The target is a HigA2-like helix-turn-helix domain-containing protein from unclassified Candidatus Tectomicrobia, and the sequence shown may be just one domain of it.

Target sequence: MTLGKHKSSDNIFKDLGREDAEEAQLRARLLSEILDAIERMGLGQKEMAALLGIKQPEASCLMRGKLSRFSKDRLMSFLVRLGNDIEIVIKRRKKPSRKSAIHPGSIRLIA

The binder is a nanobody of 113 residues, numbered straight along the chain rather than by an antibody scheme.

Starting sequence: QVQLVESGGGLVQPGRSLRLSCAASGYNFKSALLAWYRQAPGKQRELVASIQGETPIFYADSVKGRFTISRDNGKNTVYLQMNSLKPEDTAVYYCNVVVMNYWGQGTQVTVSS

Folding the sequences together gives this model.
């Protein structure tokens, strides 16, 4: 097995130069987990729509991966309704020095 | 072990078509975010197209209307259909799976008379 030496960023939206790249990446990952869960459970679209409390047209958008239609909060709620637990872990950063500027942290999905 | 294989490149005349394939094994990519990039000699790498689930989520302006990204989840494979090829499309094309953060060896596409 040959492993290439070329590397990219771990965020396609960052490669696009988008200011919302971290948020967009998170929504894309959540949607992937939802679609995987639906497939593993063997749900049809009607069954999935009922379980998630959404109408058929919106269920179709979800199944097709329409990322722009769904907020982060909604995607997390869908995972919970599909029987998944979500655990949020806040990792503390070391205290900055007296002269350090505060740099924003990041949000990353670990599944 | 996980493997990512790009194929389908070649030498073609302007106006012709090619279909690139990105096949993955050893990992479930059915819902994963997948992207095609290209790099022409002496130029920076550019994002060409990407797909989430069954939905294309990005096309570069230079390829809109000519290229189509699609997925066959039964074969764990993503395609890039390239129609109406132009000499400026000449590049090495790379498939990227964001979760894996790998670039393969690429597949060469040359569009020339």
């Amino acid at each position: 097995m040959t492993l290439g030496k070329h590397k990219s960023s771990d965020n396609i939206f960052k490669d696009l130069g988008r200011e919302d790249a971290e948020e967009a990446q998170l929504r894309a990952r959540l949607l992937s987990e939802i679609l995987d869960a639906i497939e593993r459970m063997g749900l049809g679209q009607k069954e999935m729509a009922a379980l998630l409390g959404i109408k058929q047209p919106e269920a179709s958008c979800l199944m097709r991966g329409k990322l722009s239609r769904f907020s982060k909060d909604r995607l997390m709620s869908f995972l919970v309704r599909l029987g998944n637990d979500i655990e949020i872990v806040i990792k503390r950063r070391k205290k900055p020095s007296r002269k350090s500027a505060i740099h924003p942290g990041s949000i990353r999905l670990i599944a | 072990q996980v493997q990512l294989v790009e194929s389908g490149g070649g030498l073609v005349q302007p106006g012709r078509s090619l279909r690139l394939s990105c096949a993955a094994s050893g990992y479930n990519f059915k819902s994963a975010l997948l992207a095609w990039y290209r790099q022409a000699p002496g130029k920076q790498r550019e994002l060409v197209a990407s797909i989430q689930g069954e939905t294309p989520i990005f096309y570069a302006d230079s390829v809109k209307g000519r290229f189509t990204i699609s997925r066959d989840n039964g074969k764990n494979t993503v395609y890039l259909q390239m129609n109406s090829l132009k000499p400026e499309d000449t590049a090495v094309y790379y498939c990227n799976v964001v979760v894996m953060n790998y670039w393969g060896q690429g597949t060469q596409v040359t569009v020339s008379s």

The site on the target includes helical residues I12, F13, D15 and L16, a helical face from Q25 to E39, and M63, R64 and L67. Loops contribute M1, K5 to S9, G65 and K66. Every structure and binding effect described here comes from computation, not from measurement. Each mutant is built on the running best and compared with it. At first that is the starting design, which cannot be placed on the target with confidence.

Does K30->N/N96->H strengthen or weaken the predicted complex with the target? It weakens it. The mutations remove a positive charge from the binder's CDR1 and put an imidazole ring in place of an amide in CDR3. Neither design has a reliable pose, so contacts cannot explain the decline, and both mutations are dropped.

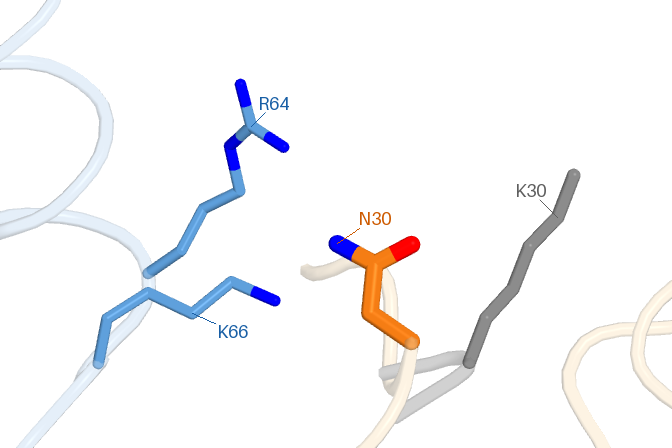
K30->N near target R64 and K66, with the old binder laid onto the new pose; in the close-ups, the old side chain is gray, the new one orange and the target's residues blue. These views use one predicted model apiece and draw its polar contacts as dashes; some don't hold up in repeat predictions, and the text doesn't count them.

What is your verdict on T55->D: a help, a hindrance, or neither for predicted binding? A hindrance. This CDR2 position trades a small, neutral hydroxyl side chain for a carboxylate. The placement is uncertain both before and after, which leaves the cause open. The starting design remains the running best.

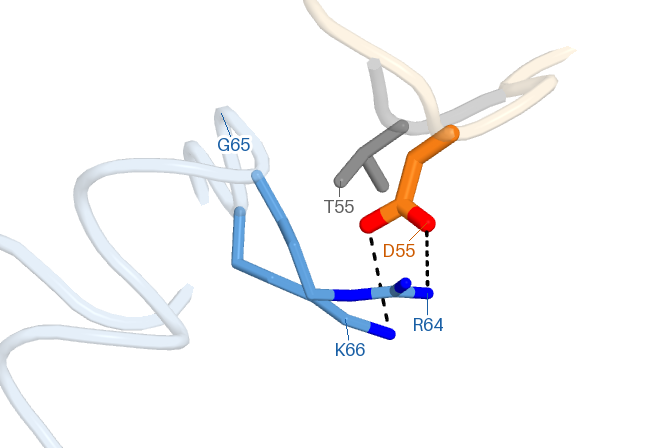
T55->D, with target R64, G65 and K66.

If you tried S50->G/G53->A in the binder, what outcome would you anticipate? An improvement in predicted binding, and the nanobody now settles into a credible pose. Both mutations lie in CDR2. Binder G50 has no consistent contact with the target, while A53 just grazes target L35, M63, R64 and G65.

Such light contact hardly accounts for the gain. Glycine gives a backbone freedom and alanine restricts it, so the pair may favor a loop shape that suits the site, though their contributions cannot be separated. Both are carried forward in the new running best.

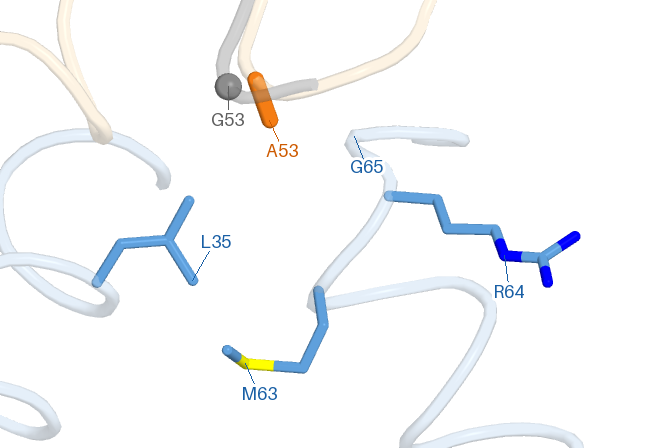
G53->A, with target L35, M63, R64 and G65.

How does the A53->F mutant compare with the running best in predicted affinity? It falls far short. The binder's alanine sits at the edge of contact with target L35 and the M63 to G65 stretch, and with phenylalanine there the pose is no longer trustworthy. A likely reading is that the space accepts a methyl group but not an aromatic ring. Alanine stays.

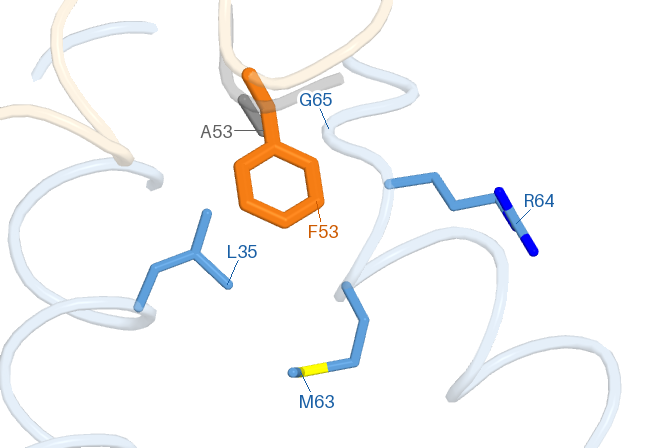
A53->F, with target L35, M63, R64 and G65.

Is the modelled complex stronger or weaker with L33->S/Y102->L? Much weaker. In the running best, L33 of CDR1 rests against target I12 and F13, whereas Y102 of CDR3 makes no lasting contact. The mutant has no dependable pose. Small, polar serine is a poor substitute for leucine on a hydrophobic patch, which makes it the likelier cause, but a role for position 102 cannot be excluded. Neither mutation is kept.

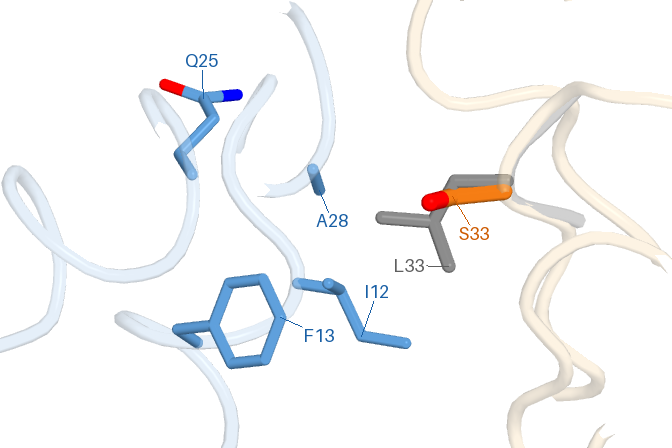
L33->S, with target I12, F13, Q25 and A28.

Would you call S31->N/Q52->R a help, a hindrance, or neither? A serious hindrance to predicted binding. Binder S31 in CDR1 lies against target S32 and L35, hydrogen bonding to D36 through its side chain and to S32 through its backbone. Binder Q52 in CDR2 contacts target A28 and L31 and also hydrogen bonds to S32.

Both replacements are larger, and arginine adds a charge. The pose becomes uncertain, perhaps because this close fit along the helix leaves little spare room. Either mutation could be responsible, and both are discarded.

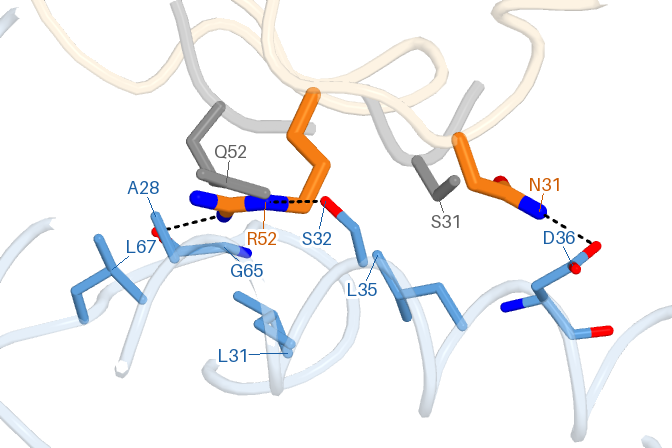
Q52->R and S31->N, with target A28, L31, S32, L35, D36, G65 and L67.

What would you expect for binding from L33->S/A35->M? A steep predicted decline. Binder L33 covers target I12 and F13, and nearby A35 also touches I12. Serine removes hydrophobic surface at one position, methionine may crowd the other, and no reliable pose remains. L33->S has now appeared with different partners and a similar result, which strengthens the suspicion against it without isolating it. The running best is unchanged.

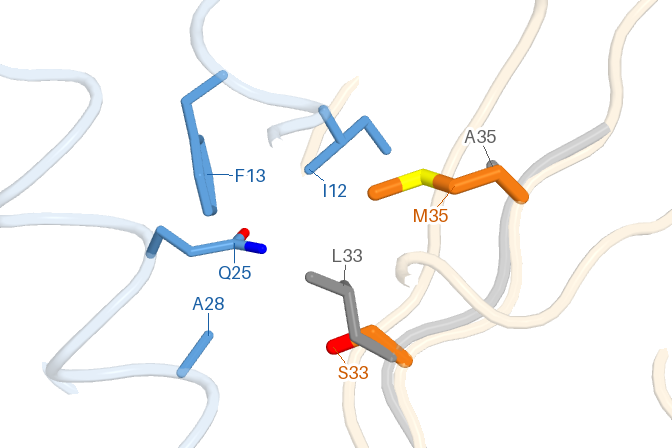
L33->S and A35->M, with the mutant laid onto the earlier design's pose and target I12, F13, Q25 and A28 drawn.

Where does L33->Y/N96->Y stand against the running best in predicted affinity? It falls short. Here the leucine facing target I12 and F13 becomes a larger aromatic residue, as does binder N96, which has no regular target contact in the running best. The mutant cannot be placed with confidence. Together with the serine mutants, this suggests that the patch suits leucine's size and shape, although position 33 is never changed alone. Both tyrosines are dropped.

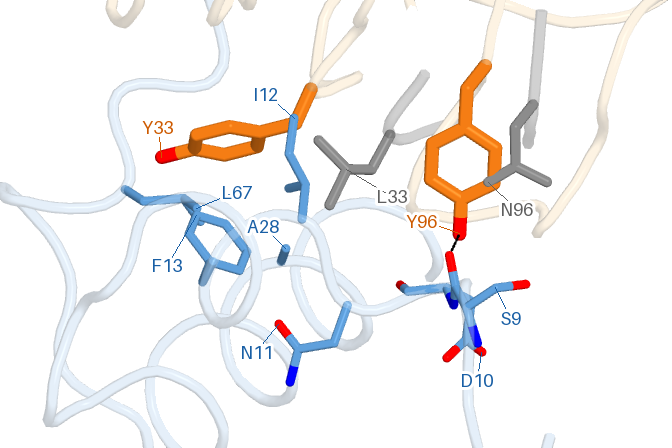
L33->Y and N96->Y, with target S9 to F13, A28 and L67.

Does F58->Y strengthen or weaken the modelled complex? It does neither. Both rings pack against target L16 from the binder's CDR2, so the added hydroxyl seems to be tolerated without benefit.

Elsewhere, binder Q52 gains a hydrogen bond to the backbone of target A28 and a contact with G65. Binder E54 exchanges its packing on target R64 for a salt bridge, and binder S31 stops packing on target S32. These shifts bring no net predicted gain, and phenylalanine is retained.

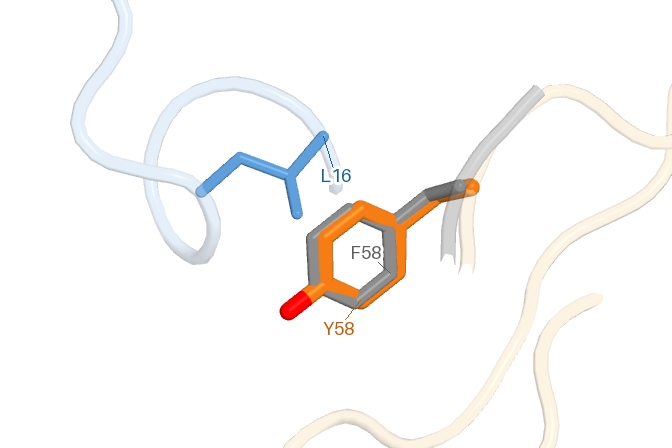
F58->Y, with target L16.

How would you judge Q52->P/E54->P for predicted binding: help, hindrance, or neither? A major hindrance. Binder Q52 normally engages target A28, L31 and S32, while E54 lies against target R64 and pairs with it backbone to backbone. Proline lacks both glutamine's side-chain amide and a backbone NH, and it constrains the chain. The pair plausibly distorts CDR2, which would explain why a convincing pose disappears. Neither proline is carried forward.

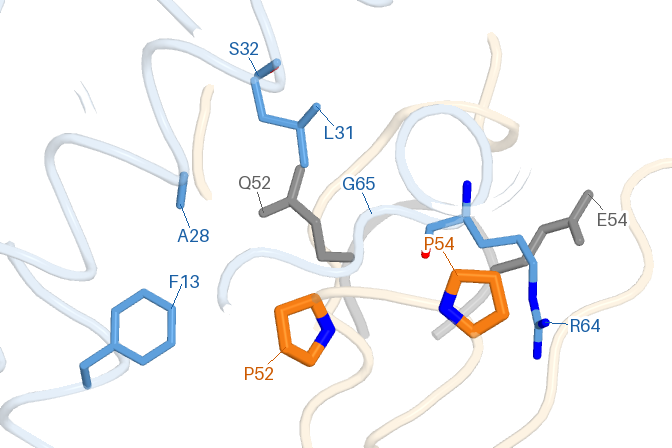
Q52->P and E54->P, with target F13, A28, L31, S32, R64 and G65.

If you made Q52->H/N101->D, what would you anticipate? A decline in predicted binding. Beforehand, binder Q52 hydrogen bonds to target S32, and N101 in CDR3 does so to target S8. Afterward the pose is too uncertain to read. Histidine may lack glutamine's flexible reach, and aspartate loses asparagine's side-chain donor, so either could disturb a polar contact. The binder keeps Q52 and N101.

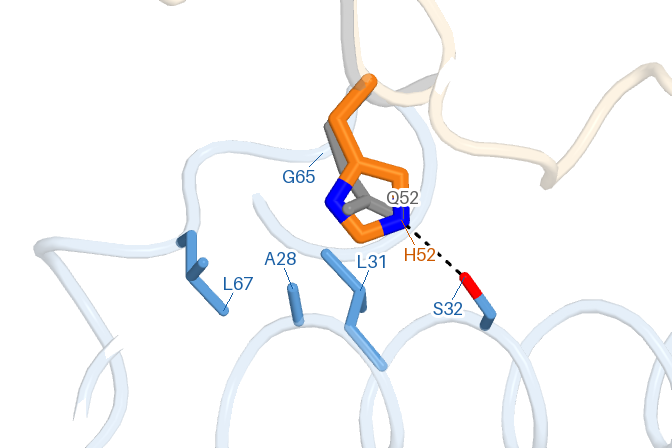
Q52->H, with target A28, L31, S32, G65 and L67.

How does T55->D, now made alongside G50 and A53, compare with the running best in predicted affinity? It falls short. In this background, binder T55 holds the backbone of target R64 through both its own backbone and its hydroxyl. With aspartate, the pose loses its definition. Target R64 and K66 might seem to invite a negative charge, but the position probably needs a hydrogen-bond donor, which a carboxylate cannot supply. Threonine stays.

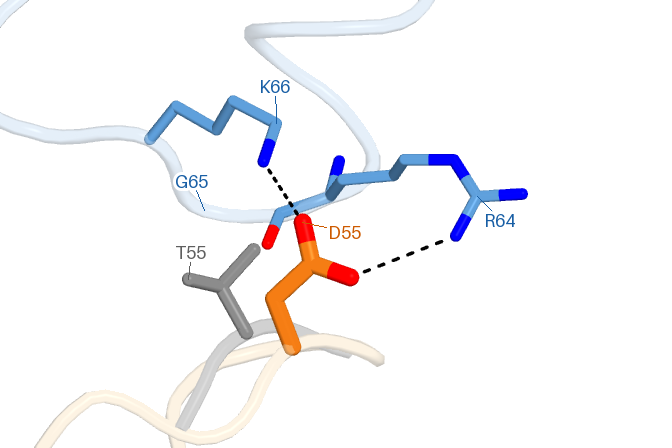
T55->D, with target R64, G65 and K66.

Does Y59->F/V98->D make the predicted complex stronger or weaker? Stronger. Binder position 59 in CDR2 makes no sustained target contact with either ring. In CDR3, V98 packs on target I12, whereas D98 turns to R29, lying against it and forming a salt bridge and a backbone hydrogen bond. It also hydrogen bonds to target Q25.

Binder L47 gains contact with target D15, and binder Q52 moves its hydrogen bond from target S32 to the backbone of A28. Binder S31 now bonds to target S32 through its side chain instead of its backbone, and E54 loses its packing on target R64. The new charge pair is the most plausible source of the gain, though it is not tested alone. Both mutations enter the running best.

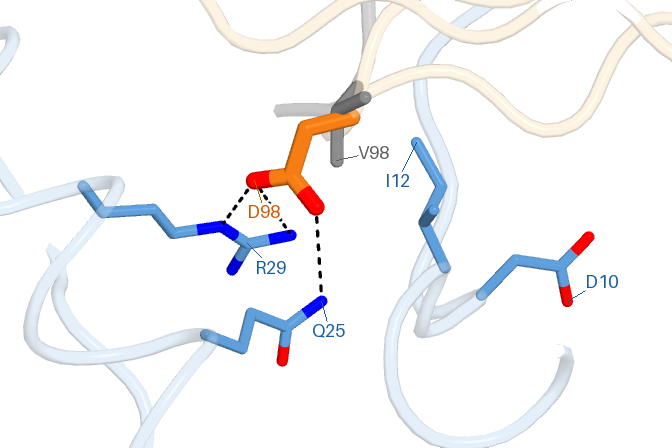
V98->D, with target D10, I12, Q25 and R29.

What is your verdict on T55->I/F58->W for predicted binding? A severe hindrance. Binder T55 hydrogen bonds to the backbone of target R64 and touches K66, while F58 sits against target I12 and L16. Isoleucine removes the hydroxyl, tryptophan enlarges the ring, and the mutant has no well-defined placement. Lost hydrogen bonding and crowding are both possible causes. The pair is set aside.

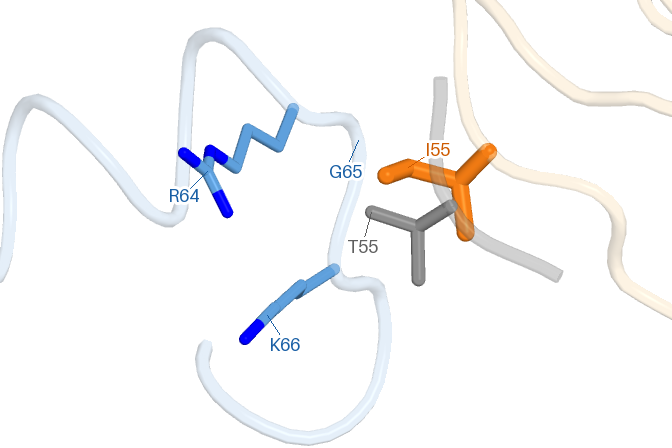
T55->I, with target R64, G65 and K66.

What outcome would you anticipate from A32->K? An improvement in predicted binding. The binder's alanine in CDR1 only brushes target S32. Lysine hydrogen bonds to that serine and reaches target D36 to form a salt bridge. Binder E54 also regains its packing on target R64, while D98 loses its backbone hydrogen bond to target R29. This mutation comes alone, so it earns the credit, probably by giving an acidic spot on the helix a positive partner. K32 joins the running best.

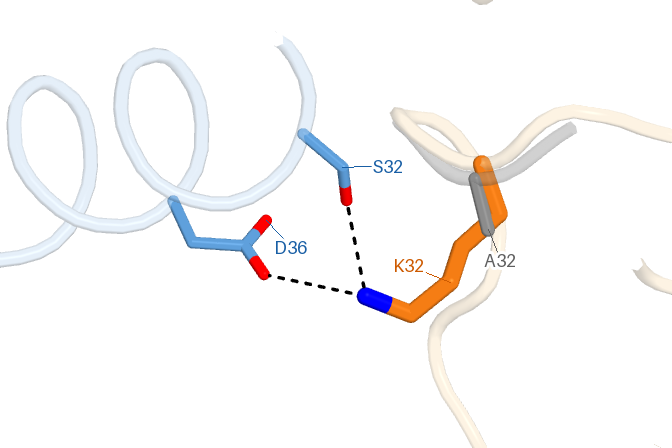
A32->K, with target S32 and D36.

How does T55->I on its own compare with the running best in predicted affinity? It falls short, although the pose survives. Binder I55 keeps the backbone pairing with target R64 and packs on R64 and K66, but it cannot make threonine's side-chain hydrogen bond. Binder L47 picks up target I12, while L33 loses A28 and Q52 loses G65.

Since aspartate and isoleucine both lack the hydroxyl and both lower predicted binding, that group appears to matter more than added charge or packing. The milder decline here also hints that F58->W contributed to the earlier one, though the backgrounds differ. T55 is retained.

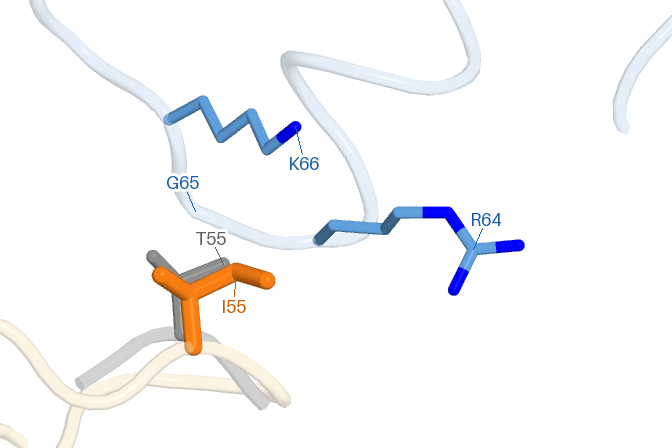
T55->I, with target R64, G65 and K66.

The best design overall carries A32->K/S50->G/G53->A/Y59->F/V98->D. It is predicted to bind far better than the starting design, with moderate confidence in the modelled interface.

Final sequence: QVQLVESGGGLVQPGRSLRLSCAASGYNFKSKLLAWYRQAPGKQRELVAGIQAETPIFFADSVKGRFTISRDNGKNTVYLQMNSLKPEDTAVYYCNVDVMNYWGQGTQVTVSS

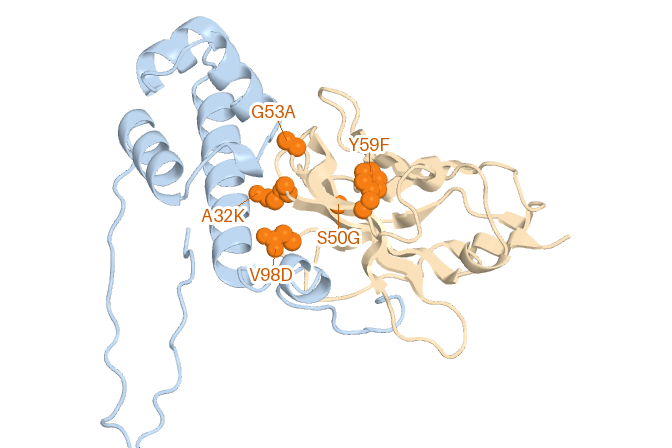
The whole final complex, with the target pale blue, the binder pale orange and the side chains that differ from the start shown as orange spheres.

For this target, the predictions favor hydrophobic cover over I12, F13 and L16, supplied by binder L33, A35, L47, I57 and F58. Leucine appears to suit position 33, and either phenylalanine or tyrosine suits 58. Along the target's Q25 to E39 helix they favor complementary charges: binder D98 with R29, K32 with D36 and, in the final model, K30 with E39. Binder S31 and Q52 add closely fitted hydrogen bonds there.

At target R64, the models prefer backbone pairing through binder E54 and T55, a hydroxyl at 55 and a small residue at 53, with alanine there accompanied by G50. Binder N96 and M100 to W103 hold the target's H6 to S8 loop, and Y37 hydrogen bonds to target D15, though none of these is tested alone.

The clearest things the predictions advise against are a bulky ring at 53 and aspartate or isoleucine at 55. On the less certain evidence of paired mutations, they also disfavor prolines at 52 and 54, replacing L33 or Q52, and enlarging S31, A35 or F58 to asparagine, methionine or tryptophan, respectively.